Antibody Fv candidates against the mercuric transport protein periplasmic component of Candidatus Heimdallarchaeota archaeon LC_3

The surface covered by the binder is a compact, lysine-rich patch where helix ends meet loops, with one exposed phenylalanine and several open backbone positions. The target is the mercuric transport protein periplasmic component from Candidatus Heimdallarchaeota archaeon LC_3, and the sequence shown may be one domain of it. The binder is an antibody Fv, with its heavy chain variable domain written HC and its light chain variable domain written LC. Residues are numbered sequentially along each chain as shown.

Target sequence: MLNKKISKFSIFGMNCGNCVRNIRNSLTKIKGIDRVSINFFKKEAEIIFDPKFIQISTITEVINSLGYKGQEIATFELNQ

Starting binder sequence: VH: QVQLVQSGPEVKKPGTSMKISCKASGFSITNRVIQWVRQARGQRLEWIGWIRVDNGLTNYAQKFQERVTITRDMSTSTAYMELSSLRSEDTAVYYCAASTKLNWALQYWGQGTLVTVSS VL: DIQMTQSPSSLSASVGDRVTITCRASQSVNLRLNWYQQKPGRAPKLLIYAADDLQSGVPSRFSGSGSGTDFTLTISSLQPEDFATYYCQQTRSEPYTFGQGTKLEIK

Predicted starting complex, target first:
């Protein structure tokens, strides 16, 4: 509704199906993250979030703390 | 030891204001969200608002929007909540609590401050 | 506002019992559901955050489950120190509302 954003991340080290579930569940628990969509084959995540509560650098830090390497590819305003 | 220490109880007349302090010791509040909650006798907890300590951003429940101000002083690791235009139904124990910026659960709680509003 | 409804409002149980308390939200809160314990005259204490994550220092007999609108707090083997009032809270959408509480009493 307000100024939400959608970011695409590349995620290195995501080598199994359990990785997808682990990353999705951990990110979904964070305040300000609305939706996490992961493409296992492209090694990418698409994340809708509210920048009032969380920033890209923090999302990256969480991905890295889970044992992967996350890198923001692109970020856009979500028109909805 | 990690704790939040609140200012002491207050007795106030209707129409006046009260201001409660909430001082952290044993930890830094710099990367925290400080939230305020109250509880009237025999009733459920009621959320009032929050302050993000690092940037001073606040938000309040609509019910309190016109009467509440939450502030912080990073140099003393202290947050404050001021409630104006007090009414008898504002009589409650007021709590501050600290959250991380990630999960926003109320991790550390102050001891509570009883504010009694009576004529 | 998201209404939080706990069941039961009170219950009596014996030491050693398995106790289950439920919390229902009027709309989805995803996983943004916390559980607190409060004893008379004391501040609440965080038990569970993010629906099922155990807060540091909380005994493992406490567990949480659920997502969306229906959540459960379970105490697997009740201890004397567990007699208290329990509250759920959602932190999905402001105002961050609490349930009405469940008072757990000794039988």
């Amino acid at each position: 509704m307000l100024n939400k954003k959608i970011s695409k991340f590349s995620i290195f080290g995501m080598n199994c199906g359990n990785c997808v579930r682990n990353i999705r569940n951990s990110l979904t628990k964070i305040k300000g993250i609305d939706r996490v969509s992961i493409n296992f084959f492209k090694k990418e995540a698409e994340i809708i979030f509210d920048p009032k509560f969380i920033q890209i650098s923090t999302i990256t830090e969480v991905i890295n703390s889970l044992g992967y390497k996350g890198q923001e590819i692109a970020t856009f305003e979500l028109n909805q | 030891q990690v704790q939040l220490v609140q200012s002491g109880p207050e007795v106030k007349k209707p129409g006046t204001s009260m201001k409660i302090s909430c001082k952290a010791s044993g930890f830094s509040i710099t990367n925290r969200v400080i939230q305020w909650v109250r509880q009237a006798r025999g009733q459920r907890l009621e959320w009032i608002g929050w302050i993000r300590v690092d940037n001073g951003l606040t938000n309040y429940a609509q019910k309190f929007q016109e009467r509440v101000t939450i502030t912080r002083d990073m140099s003393t690791s202290t947050a404050y909540m001021e409630l104006s235009s007090l009414r008898s139904e504002d009589t409650a124990v007021y709590y501050c609590a600290a959250s991380t910026k990630l999960n926003w659960a109320l991790q550390y709680w102050g001891q509570g401050t009883l504010v009694t509003v009576s004529s | 506002d998201i209404q939080m409804t706990q069941s039961p409002s009170s219950l009596s149980a014996s030491v050693g019992d398995r106790v289950t308390i439920t919390c229902r939200a009027s709309q989805s809160v995803n996983l943004r559901l916390n559980w607190y314990q409060q004893k008379p005259g004391r501040a609440p204490k965080l038990l569970i955050y993010a629906a099922d994550d155990l807060q540091s220092g909380v005994p493992s007999r406490f567990s949480g489950s659920g997502s969306g609108t229906d959540f459960t707090l379970t105490i697997s083997s009740l201890q004397p120190e567990d007699f208290a009032t329990y509250y759920c809270q959602q932190t999905r959408s402001e105002p961050y509302t609490f349930g009405q509480g469940t008072k757990l009493e000794i039988k």

The patch has two halves. In the first, target Asn25, Thr28 and Lys29 lie on a helix, Ile30, Lys31, Gly32 and Ile33 form the loop after it, and Asp34 begins a strand. In the second, target Lys52 and Phe53 sit in another loop, with Thr58 on a helix nearby. The light chain covers mainly the first half. LC Asp52 and Asp53 form salt bridges with target Lys29, LC Leu31 and Ala50 pack against the same lysine, and LC Tyr96 hydrogen-bonds to target Lys31 and stacks against it. The heavy chain reaches the second half with HC Trp50 and Trp104, while HC Leu102 pairs backbone to backbone with target Lys31.

Nothing here has been tested at the bench: the structures and all effects on binding are computed, not measured. Each candidate is compared with the template, meaning the best design up to that point, and the starting binder is the first template.

The first candidate carries two light chain swaps, Arg32→Trp in CDR-L1 and Thr91→Trp in CDR-L3. LC Arg32 uses its side chain to hydrogen-bond to the backbone of target Thr28 and Ile30 and also lies against target Lys31, while LC Thr91 hydrogen-bonds to Lys31 through its own backbone. The pair is predicted to be neutral, so the template stays as it is. Trp32 keeps the bond to Thr28 and leans on target Ile33 and Asp34, and Trp91 keeps its backbone bond and adds packing on Lys31. LC Arg92, however, loses a backbone bond to Lys31. Gains and losses of similar weight may simply offset each other.

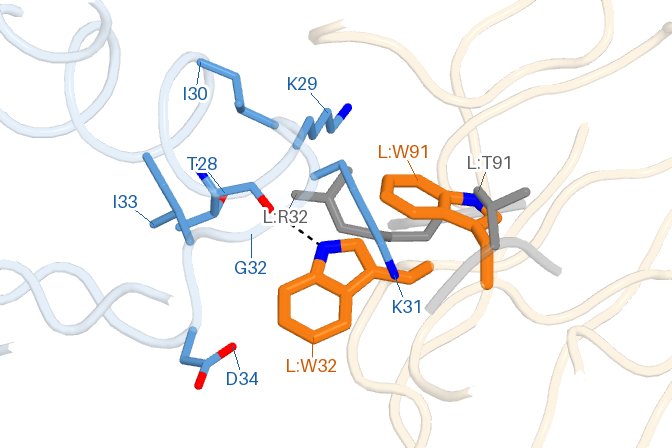
LC Arg32→Trp and Thr91→Trp, with the old side chains in gray, the new ones in orange and target residues Thr28 to Asp34 in blue. Only one of the repeated predictions is pictured each time, with dashes for its possible hydrogen bonds; the text goes by what most predictions agree on, which may be fewer bonds.

The next candidate makes one swap in CDR-H2, HC Trp50→Glu. The tryptophan lies across target Lys52 and Phe53. With glutamate there, the candidate scores below the template, which is kept. Glu50 makes only slight contact with Phe53, although HC Asn59 picks up a hydrogen bond to target Lys52. The likely reason is that a small acidic side chain cannot replace the broad aromatic surface that covered the phenylalanine.

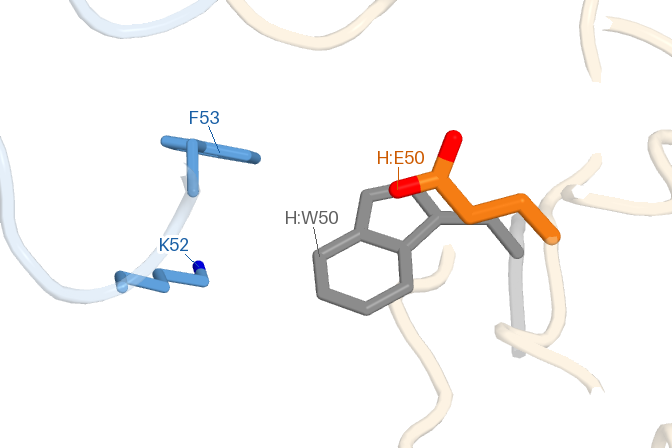
HC Trp50→Glu beside target Lys52 and Phe53.

In CDR-H3, HC Leu102→Trp is tried alone. Leu102 pairs with target Lys31 through backbone atoms on both sides, and its side chain points toward the target. This is a far poorer predicted binder, and the template does not change. The model cannot place Trp102 reliably, so its contacts cannot be read. Sheer bulk is a plausible cause, since tryptophan is much larger than leucine.

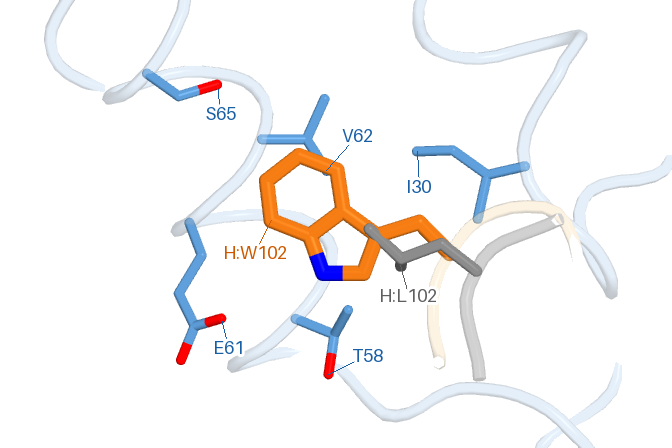
HC Leu102→Trp, drawn with target Ile30, Thr58, Glu61, Val62 and Ser65.

Three swaps come together in the following candidate: HC Arg52→Met and Leu57→Met in CDR-H2, and LC Thr91→Ile in CDR-L3. Arg52 hydrogen-bonds to the backbone of target Phe53, Leu57 only grazes target Lys52, and Thr91 makes its backbone bond to target Lys31. The set is expected to enhance affinity, and all three swaps pass into the template. Met52 now packs on Phe53, Met57 packs on Lys52, and Ile91 keeps the backbone bond, while LC Arg92 loses its own. Flexible, greasy methionines probably suit the phenylalanine and the carbon chain of the lysine, but the three swaps cannot be credited separately.

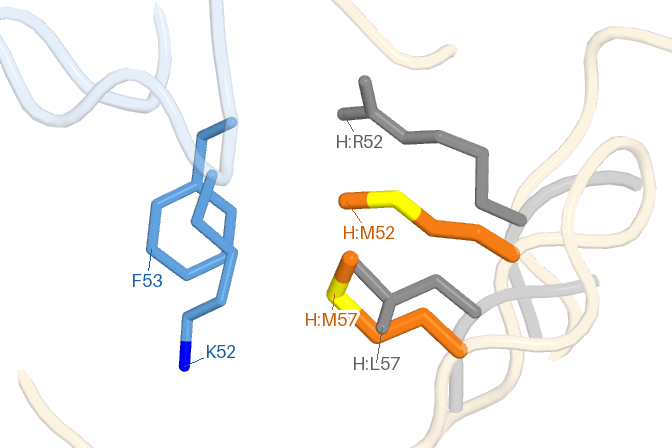
HC Arg52→Met and Leu57→Met beside target Lys52 and Phe53.

Two polar swaps follow, HC Thr100→Asn in CDR-H3 and LC Asn30→Gln in CDR-L1. Thr100 has no lasting contact with the target, and Asn30 only brushes target Asp34. The candidate scores above the template, so both swaps are carried forward. Yet the contacts hardly move: Asn100 still touches nothing steadily, and Gln30 still only brushes Asp34. The interface therefore does not explain the gain, nor does it show which swap matters.

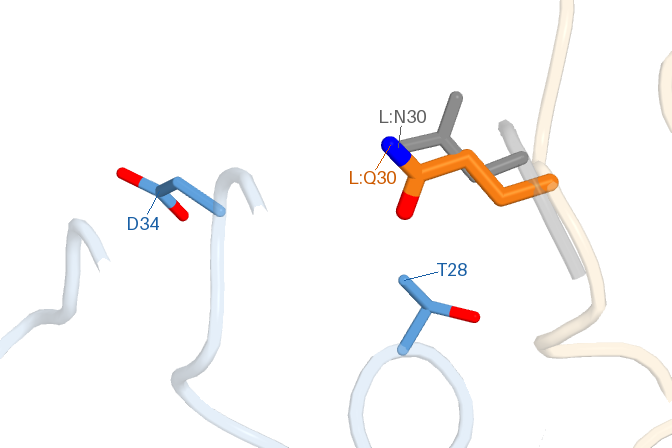
LC Asn30→Gln near target Thr28 and Asp34.

The next candidate pairs LC Leu31→Phe in CDR-L1 with LC Asp53→Leu in CDR-L2. Both old residues serve target Lys29, Leu31 by packing and Asp53 by a salt bridge. Together the swaps are predicted to be strongly deleterious, and the template stands. Phe31 still packs on Lys29, but Leu53 hardly meets it, and HC Trp50 regains packing on target Lys52. Loss of a negative charge facing a lysine is the likeliest fault, though the pairing leaves Phe31 under suspicion too.

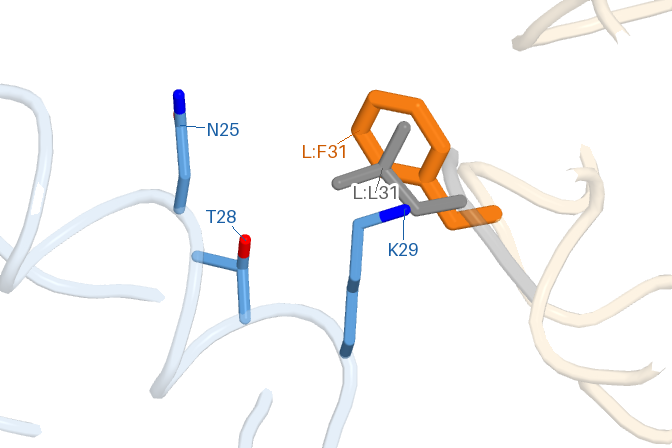
LC Leu31→Phe with target Asn25, Thr28 and Lys29.

LC Leu31→Phe returns, this time with LC Asp53→Trp. The residues replaced are the same two partners of target Lys29. Predicted affinity again falls far below that of the template, which is retained. Both new aromatic side chains pack on Lys29, so contact is not lacking; what has gone is the salt bridge from position 53. This fits the idea that packing does not make up for the missing charge, but the two swaps are again inseparable.

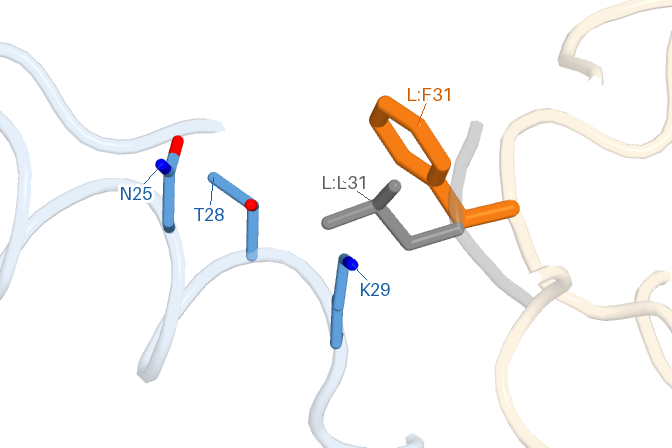
LC Leu31→Phe, from the candidate that also carries Asp53→Trp, with target Asn25, Thr28 and Lys29.

HC Leu102 is then changed to glutamate, Leu102→Glu, with nothing else altered. The leucine still holds its backbone pairing with target Lys31. The candidate scores far below the template, and the swap is dropped. Glu102 preserves that pairing, and LC Leu31 even gains packing on target Asn25, so the listed contacts do not account for the drop. One inference is that a charged side chain is a poor substitute for a greasy one near target Ile30.

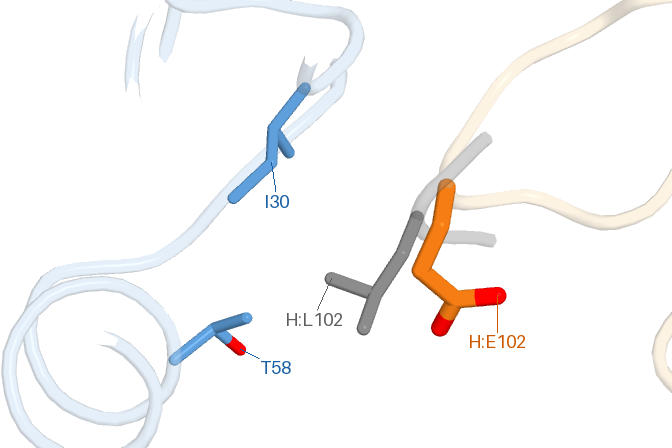
HC Leu102→Glu near target Ile30 and Thr58.

Three CDR-L2 swaps are now combined: LC Ala50→Ile, Asp52→Trp and Asp53→Glu. In the template, Ala50 packs on target Lys29 and both aspartates form salt bridges with it. The trio is expected to reduce affinity greatly and goes no further. Ile50 still packs on Lys29 and Glu53 keeps a salt bridge, but Trp52 has no steady contact. LC Leu31 also comes away from Lys29, while HC Trp50 packs on target Lys52. Losing one of the two acids is a reasonable suspect, not an isolated cause.

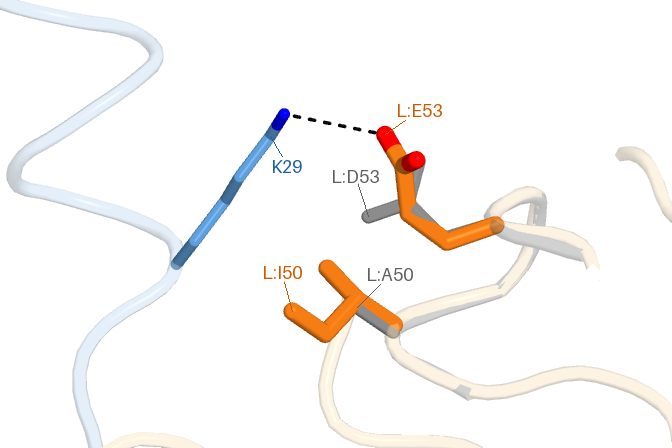
LC Asp53→Glu and Ala50→Ile around target Lys29, with the old binder laid onto the new pose.

Another light chain trio consists of LC Leu31→Ser, Asp53→Thr and Ile91→Val. Leu31 packs on target Lys29, Asp53 forms a salt bridge with it, and Ile91 gives a backbone hydrogen bond to target Lys31. This is a much poorer predicted binder, and the template is unchanged. Ser31 makes no steady contact, Thr53 offers Lys29 a hydrogen bond instead of a salt bridge, and Val91 holds its backbone bond. Less greasy surface and less negative charge around Lys29 would both be expected to hurt.

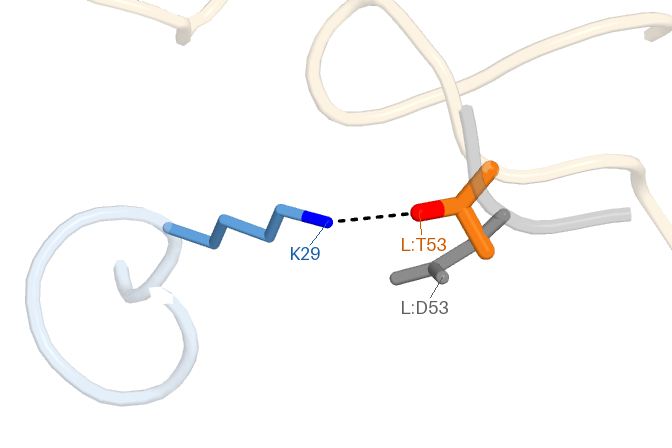
LC Asp53→Thr beside target Lys29.

The single swap HC Lys101→Asp reverses a charge in CDR-H3. Lys101 makes only marginal contact with target Lys31 and Phe53. The result is predicted to be strongly deleterious, so Lys101 remains in the template. Asp101 has no steady contact at all. An acid near a target lysine might have looked attractive on charge alone, and the slight contacts lost do not explain so large a drop.

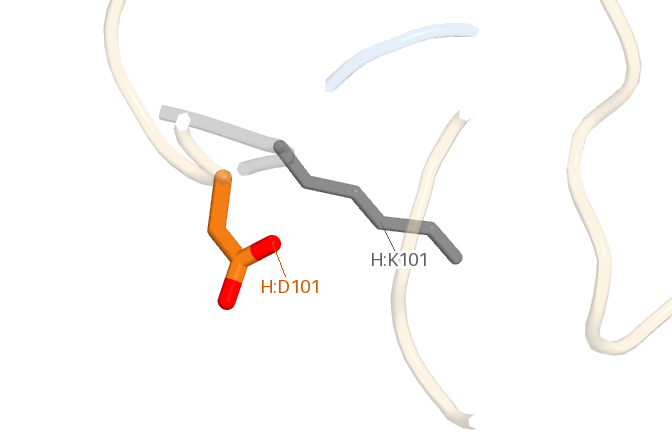
HC Lys101→Asp, where no target residue is close enough to be drawn.

The same lysine changes again alongside two others: HC Lys101→Ser, HC Trp104→Arg and LC Arg92→Asn. Lys101 and LC Arg92 touch the target only lightly, whereas Trp104 packs on target Lys31 and Phe53. Far below the template is where this candidate scores, and none of the three is kept. The model is unsure of the position of every new side chain. Replacing an aromatic ring with a positive charge beside Lys31 is a plausible problem, but the swaps cannot be told apart.

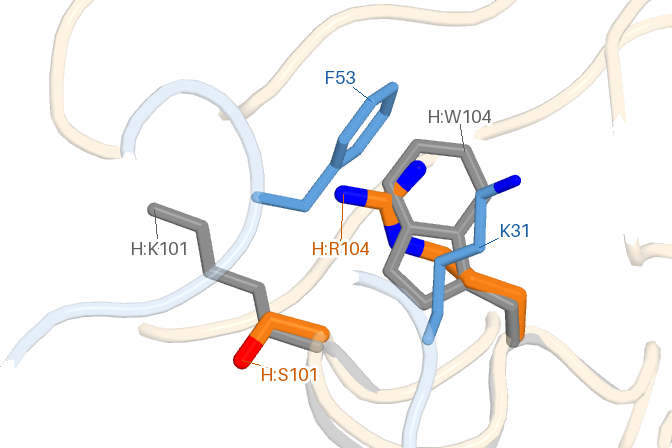
HC Trp104→Arg and Lys101→Ser with target Lys31 and Phe53.

Next come LC Asp53→Leu and LC Tyr96→Phe. Asp53 holds its salt bridge with target Lys29, and Tyr96 hydrogen-bonds to target Lys31. The pair is expected to reduce affinity sharply, leaving the template as before. Neither new residue is placed with confidence. The swaps remove a charge and a hydroxyl group from a surface that presents two lysines, which may be why they fail together, but their shares are unknown.

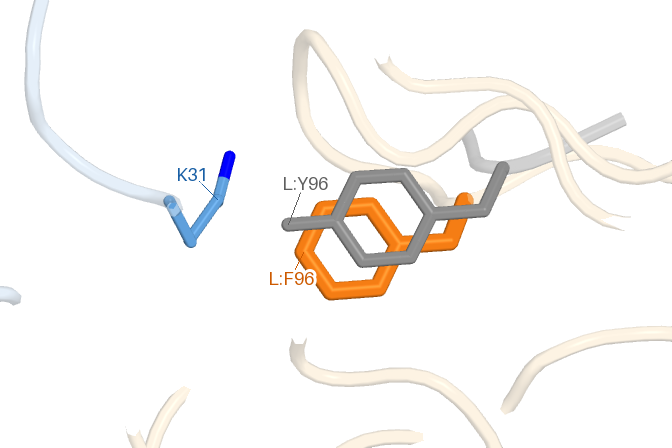
LC Tyr96→Phe beside target Lys31.

LC Leu31→Ile is tested by itself. Leu31 packs on target Lys29 from CDR-L1. The swap is predicted to be neutral, and the template keeps its leucine. Ile31 packs on Lys29 just as the leucine did, and LC Asp53 adds some packing there. The two side chains are equally greasy and nearly the same size, which fits the small effect.

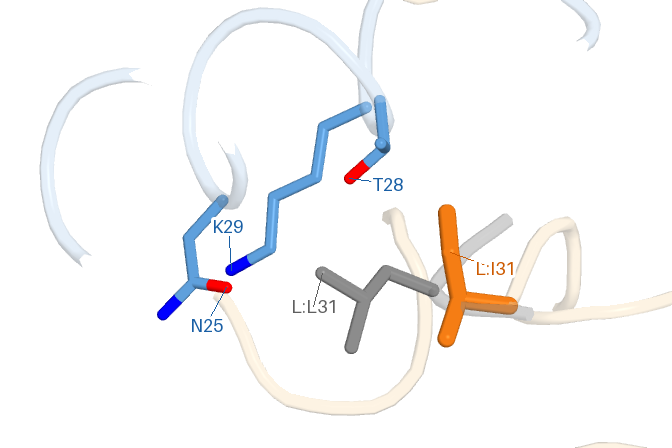
LC Leu31→Ile with target Asn25, Thr28 and Lys29.

A candidate spanning both chains combines HC Leu102→Phe, LC Leu31→Phe and LC Asp52→Ser. The old residues provide the backbone pairing with target Lys31, packing on target Lys29, and a salt bridge with Lys29. It is a far poorer predicted binder than the template, which carries on unaltered. Contacts are nonetheless added: Phe102 keeps the pairing and packs on target Thr58, Phe31 packs on Thr28 and Lys29, LC Asp53 also packs on Lys29, and HC Trp50 packs on Lys52. Ser52 touches nothing steadily. The lost acid may outweigh the extra packing, although either phenylalanine could share the blame.

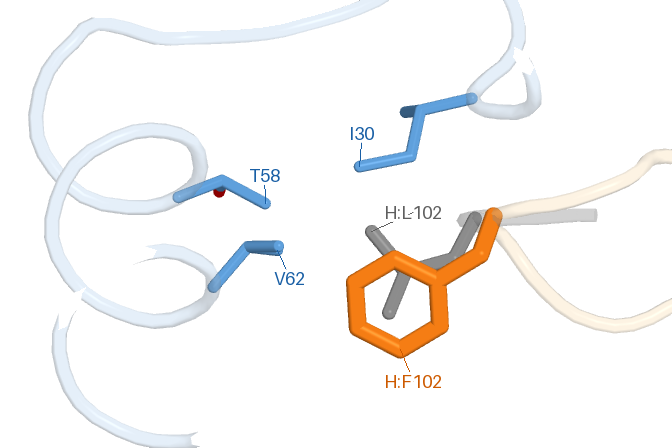
HC Leu102→Phe near target Ile30, Thr58 and Val62.

Three positions around target Lys31 change at once in HC Leu102→Asp, LC Ile91→Leu and LC Tyr96→Trp. Leu102 and Ile91 each make a backbone bond to that lysine, and Tyr96 adds a hydrogen bond of its own. The combination is predicted to be highly deleterious and is set aside. None of the new residues has a dependable position, so the contacts give no explanation. A charge in place of leucine at HC 102 is one possible cause among three.

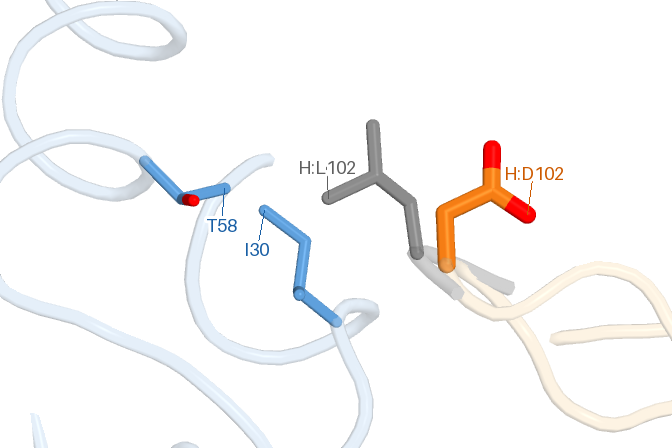
HC Leu102→Asp near target Ile30 and Thr58.

LC Leu31→Tyr and LC Ala50→Pro are then paired. Both old side chains pack on target Lys29. Affinity is expected to drop steeply, and the template holds. Tyr31 still packs on Lys29, but Pro50 has little contact with it, while HC Trp50 packs on target Lys52. Proline is rigid and may disturb its loop, yet the larger, more polar tyrosine cannot be cleared.

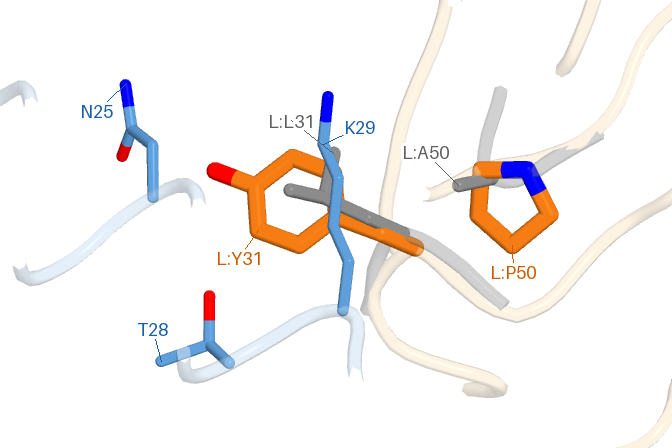
LC Leu31→Tyr and Ala50→Pro with target Asn25, Thr28 and Lys29.

A single CDR-L1 swap, LC Arg32→Lys, is made on the same template. There, the arginine side chain hydrogen-bonds to the backbone of target Thr28, Ile30 and Ile33. The candidate scores above the template and replaces it. Lys32 keeps the bonds to Thr28 and Ile33 but gives up the one to Ile30. Around it, LC Gln30 packs on Thr28, LC Leu31 on Asn25, and LC Tyr96 on Lys31. A slimmer side chain with the same charge may let its neighbors settle closer.

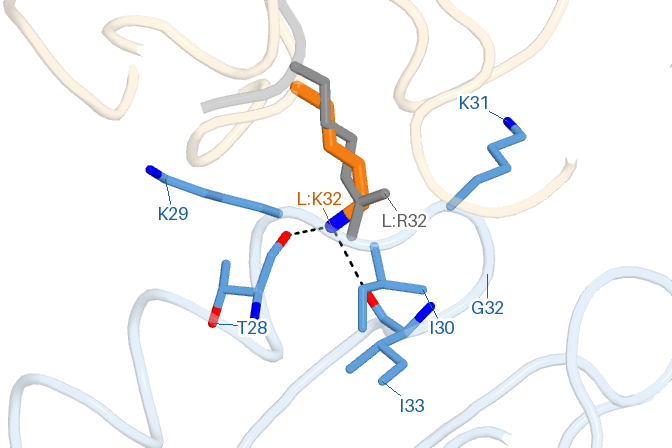
LC Arg32→Lys with target residues Thr28 to Ile33.

This last candidate is the best design overall, and it is predicted to be a far better binder than the starting one. It carries HC Arg52→Met, Leu57→Met and Thr100→Asn, with LC Asn30→Gln, Arg32→Lys and Thr91→Ile.

Final binder sequence: VH: QVQLVQSGPEVKKPGTSMKISCKASGFSITNRVIQWVRQARGQRLEWIGWIMVDNGMTNYAQKFQERVTITRDMSTSTAYMELSSLRSEDTAVYYCAASNKLNWALQYWGQGTLVTVSS VL: DIQMTQSPSSLSASVGDRVTITCRASQSVQLKLNWYQQKPGRAPKLLIYAADDLQSGVPSRFSGSGSGTDFTLTISSLQPEDFATYYCQQIRSEPYTFGQGTKLEIK

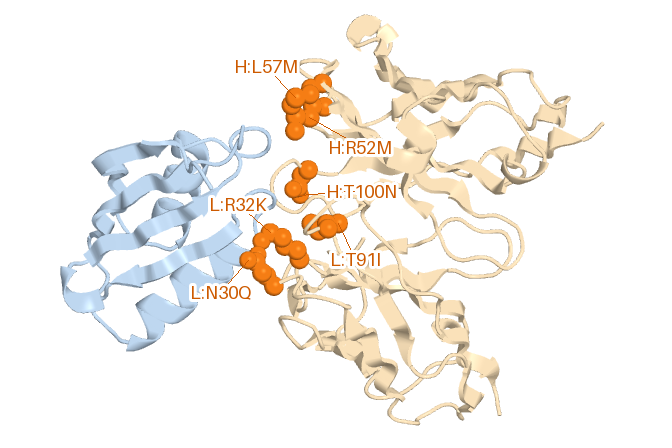
The whole final complex, with the target in pale blue, the binder in pale orange and the side chains that differ from the start as orange spheres.

The predictions favor a binder that treats this patch as two linked sites. Around target Lys29 they favor negative charge from LC Asp52 and Asp53, framed by small or greasy side chains at LC Ala50 and Leu31. Every candidate that altered either aspartate fell far behind, even when packing on Lys29 survived, but always with other swaps present, so the need for each acid is likely rather than proven. At LC 31, isoleucine does as well as leucine; phenylalanine, tyrosine and serine appear only in failing combinations.

Around target Lys31, the safest choice is to leave HC Leu102 alone. Tryptophan and glutamate each fail there on their own, and phenylalanine and aspartate fail in company, even though the backbone pairing sometimes persists. LC Tyr96, which can both hydrogen-bond and stack, also looks worth keeping, though its replacements were never tested singly. At LC 32, a lysine that reaches the target's backbone is preferred to arginine. LC 91 contributes through its backbone, and isoleucine is the residue carried there.

Over target Phe53 and Lys52, the predictions favor broad, greasy cover: HC Trp50, with Trp104 beside it and methionines at HC 52 and 57. Glutamate at HC 50 is a predicted loss, and arginine at HC 104 is suspect. HC Lys101 should stay despite its faint contacts, because aspartate there is strongly disfavored for reasons the interface does not reveal. Above all, a contact that survives a swap is no guarantee of predicted affinity; the character of the side chain matters as well.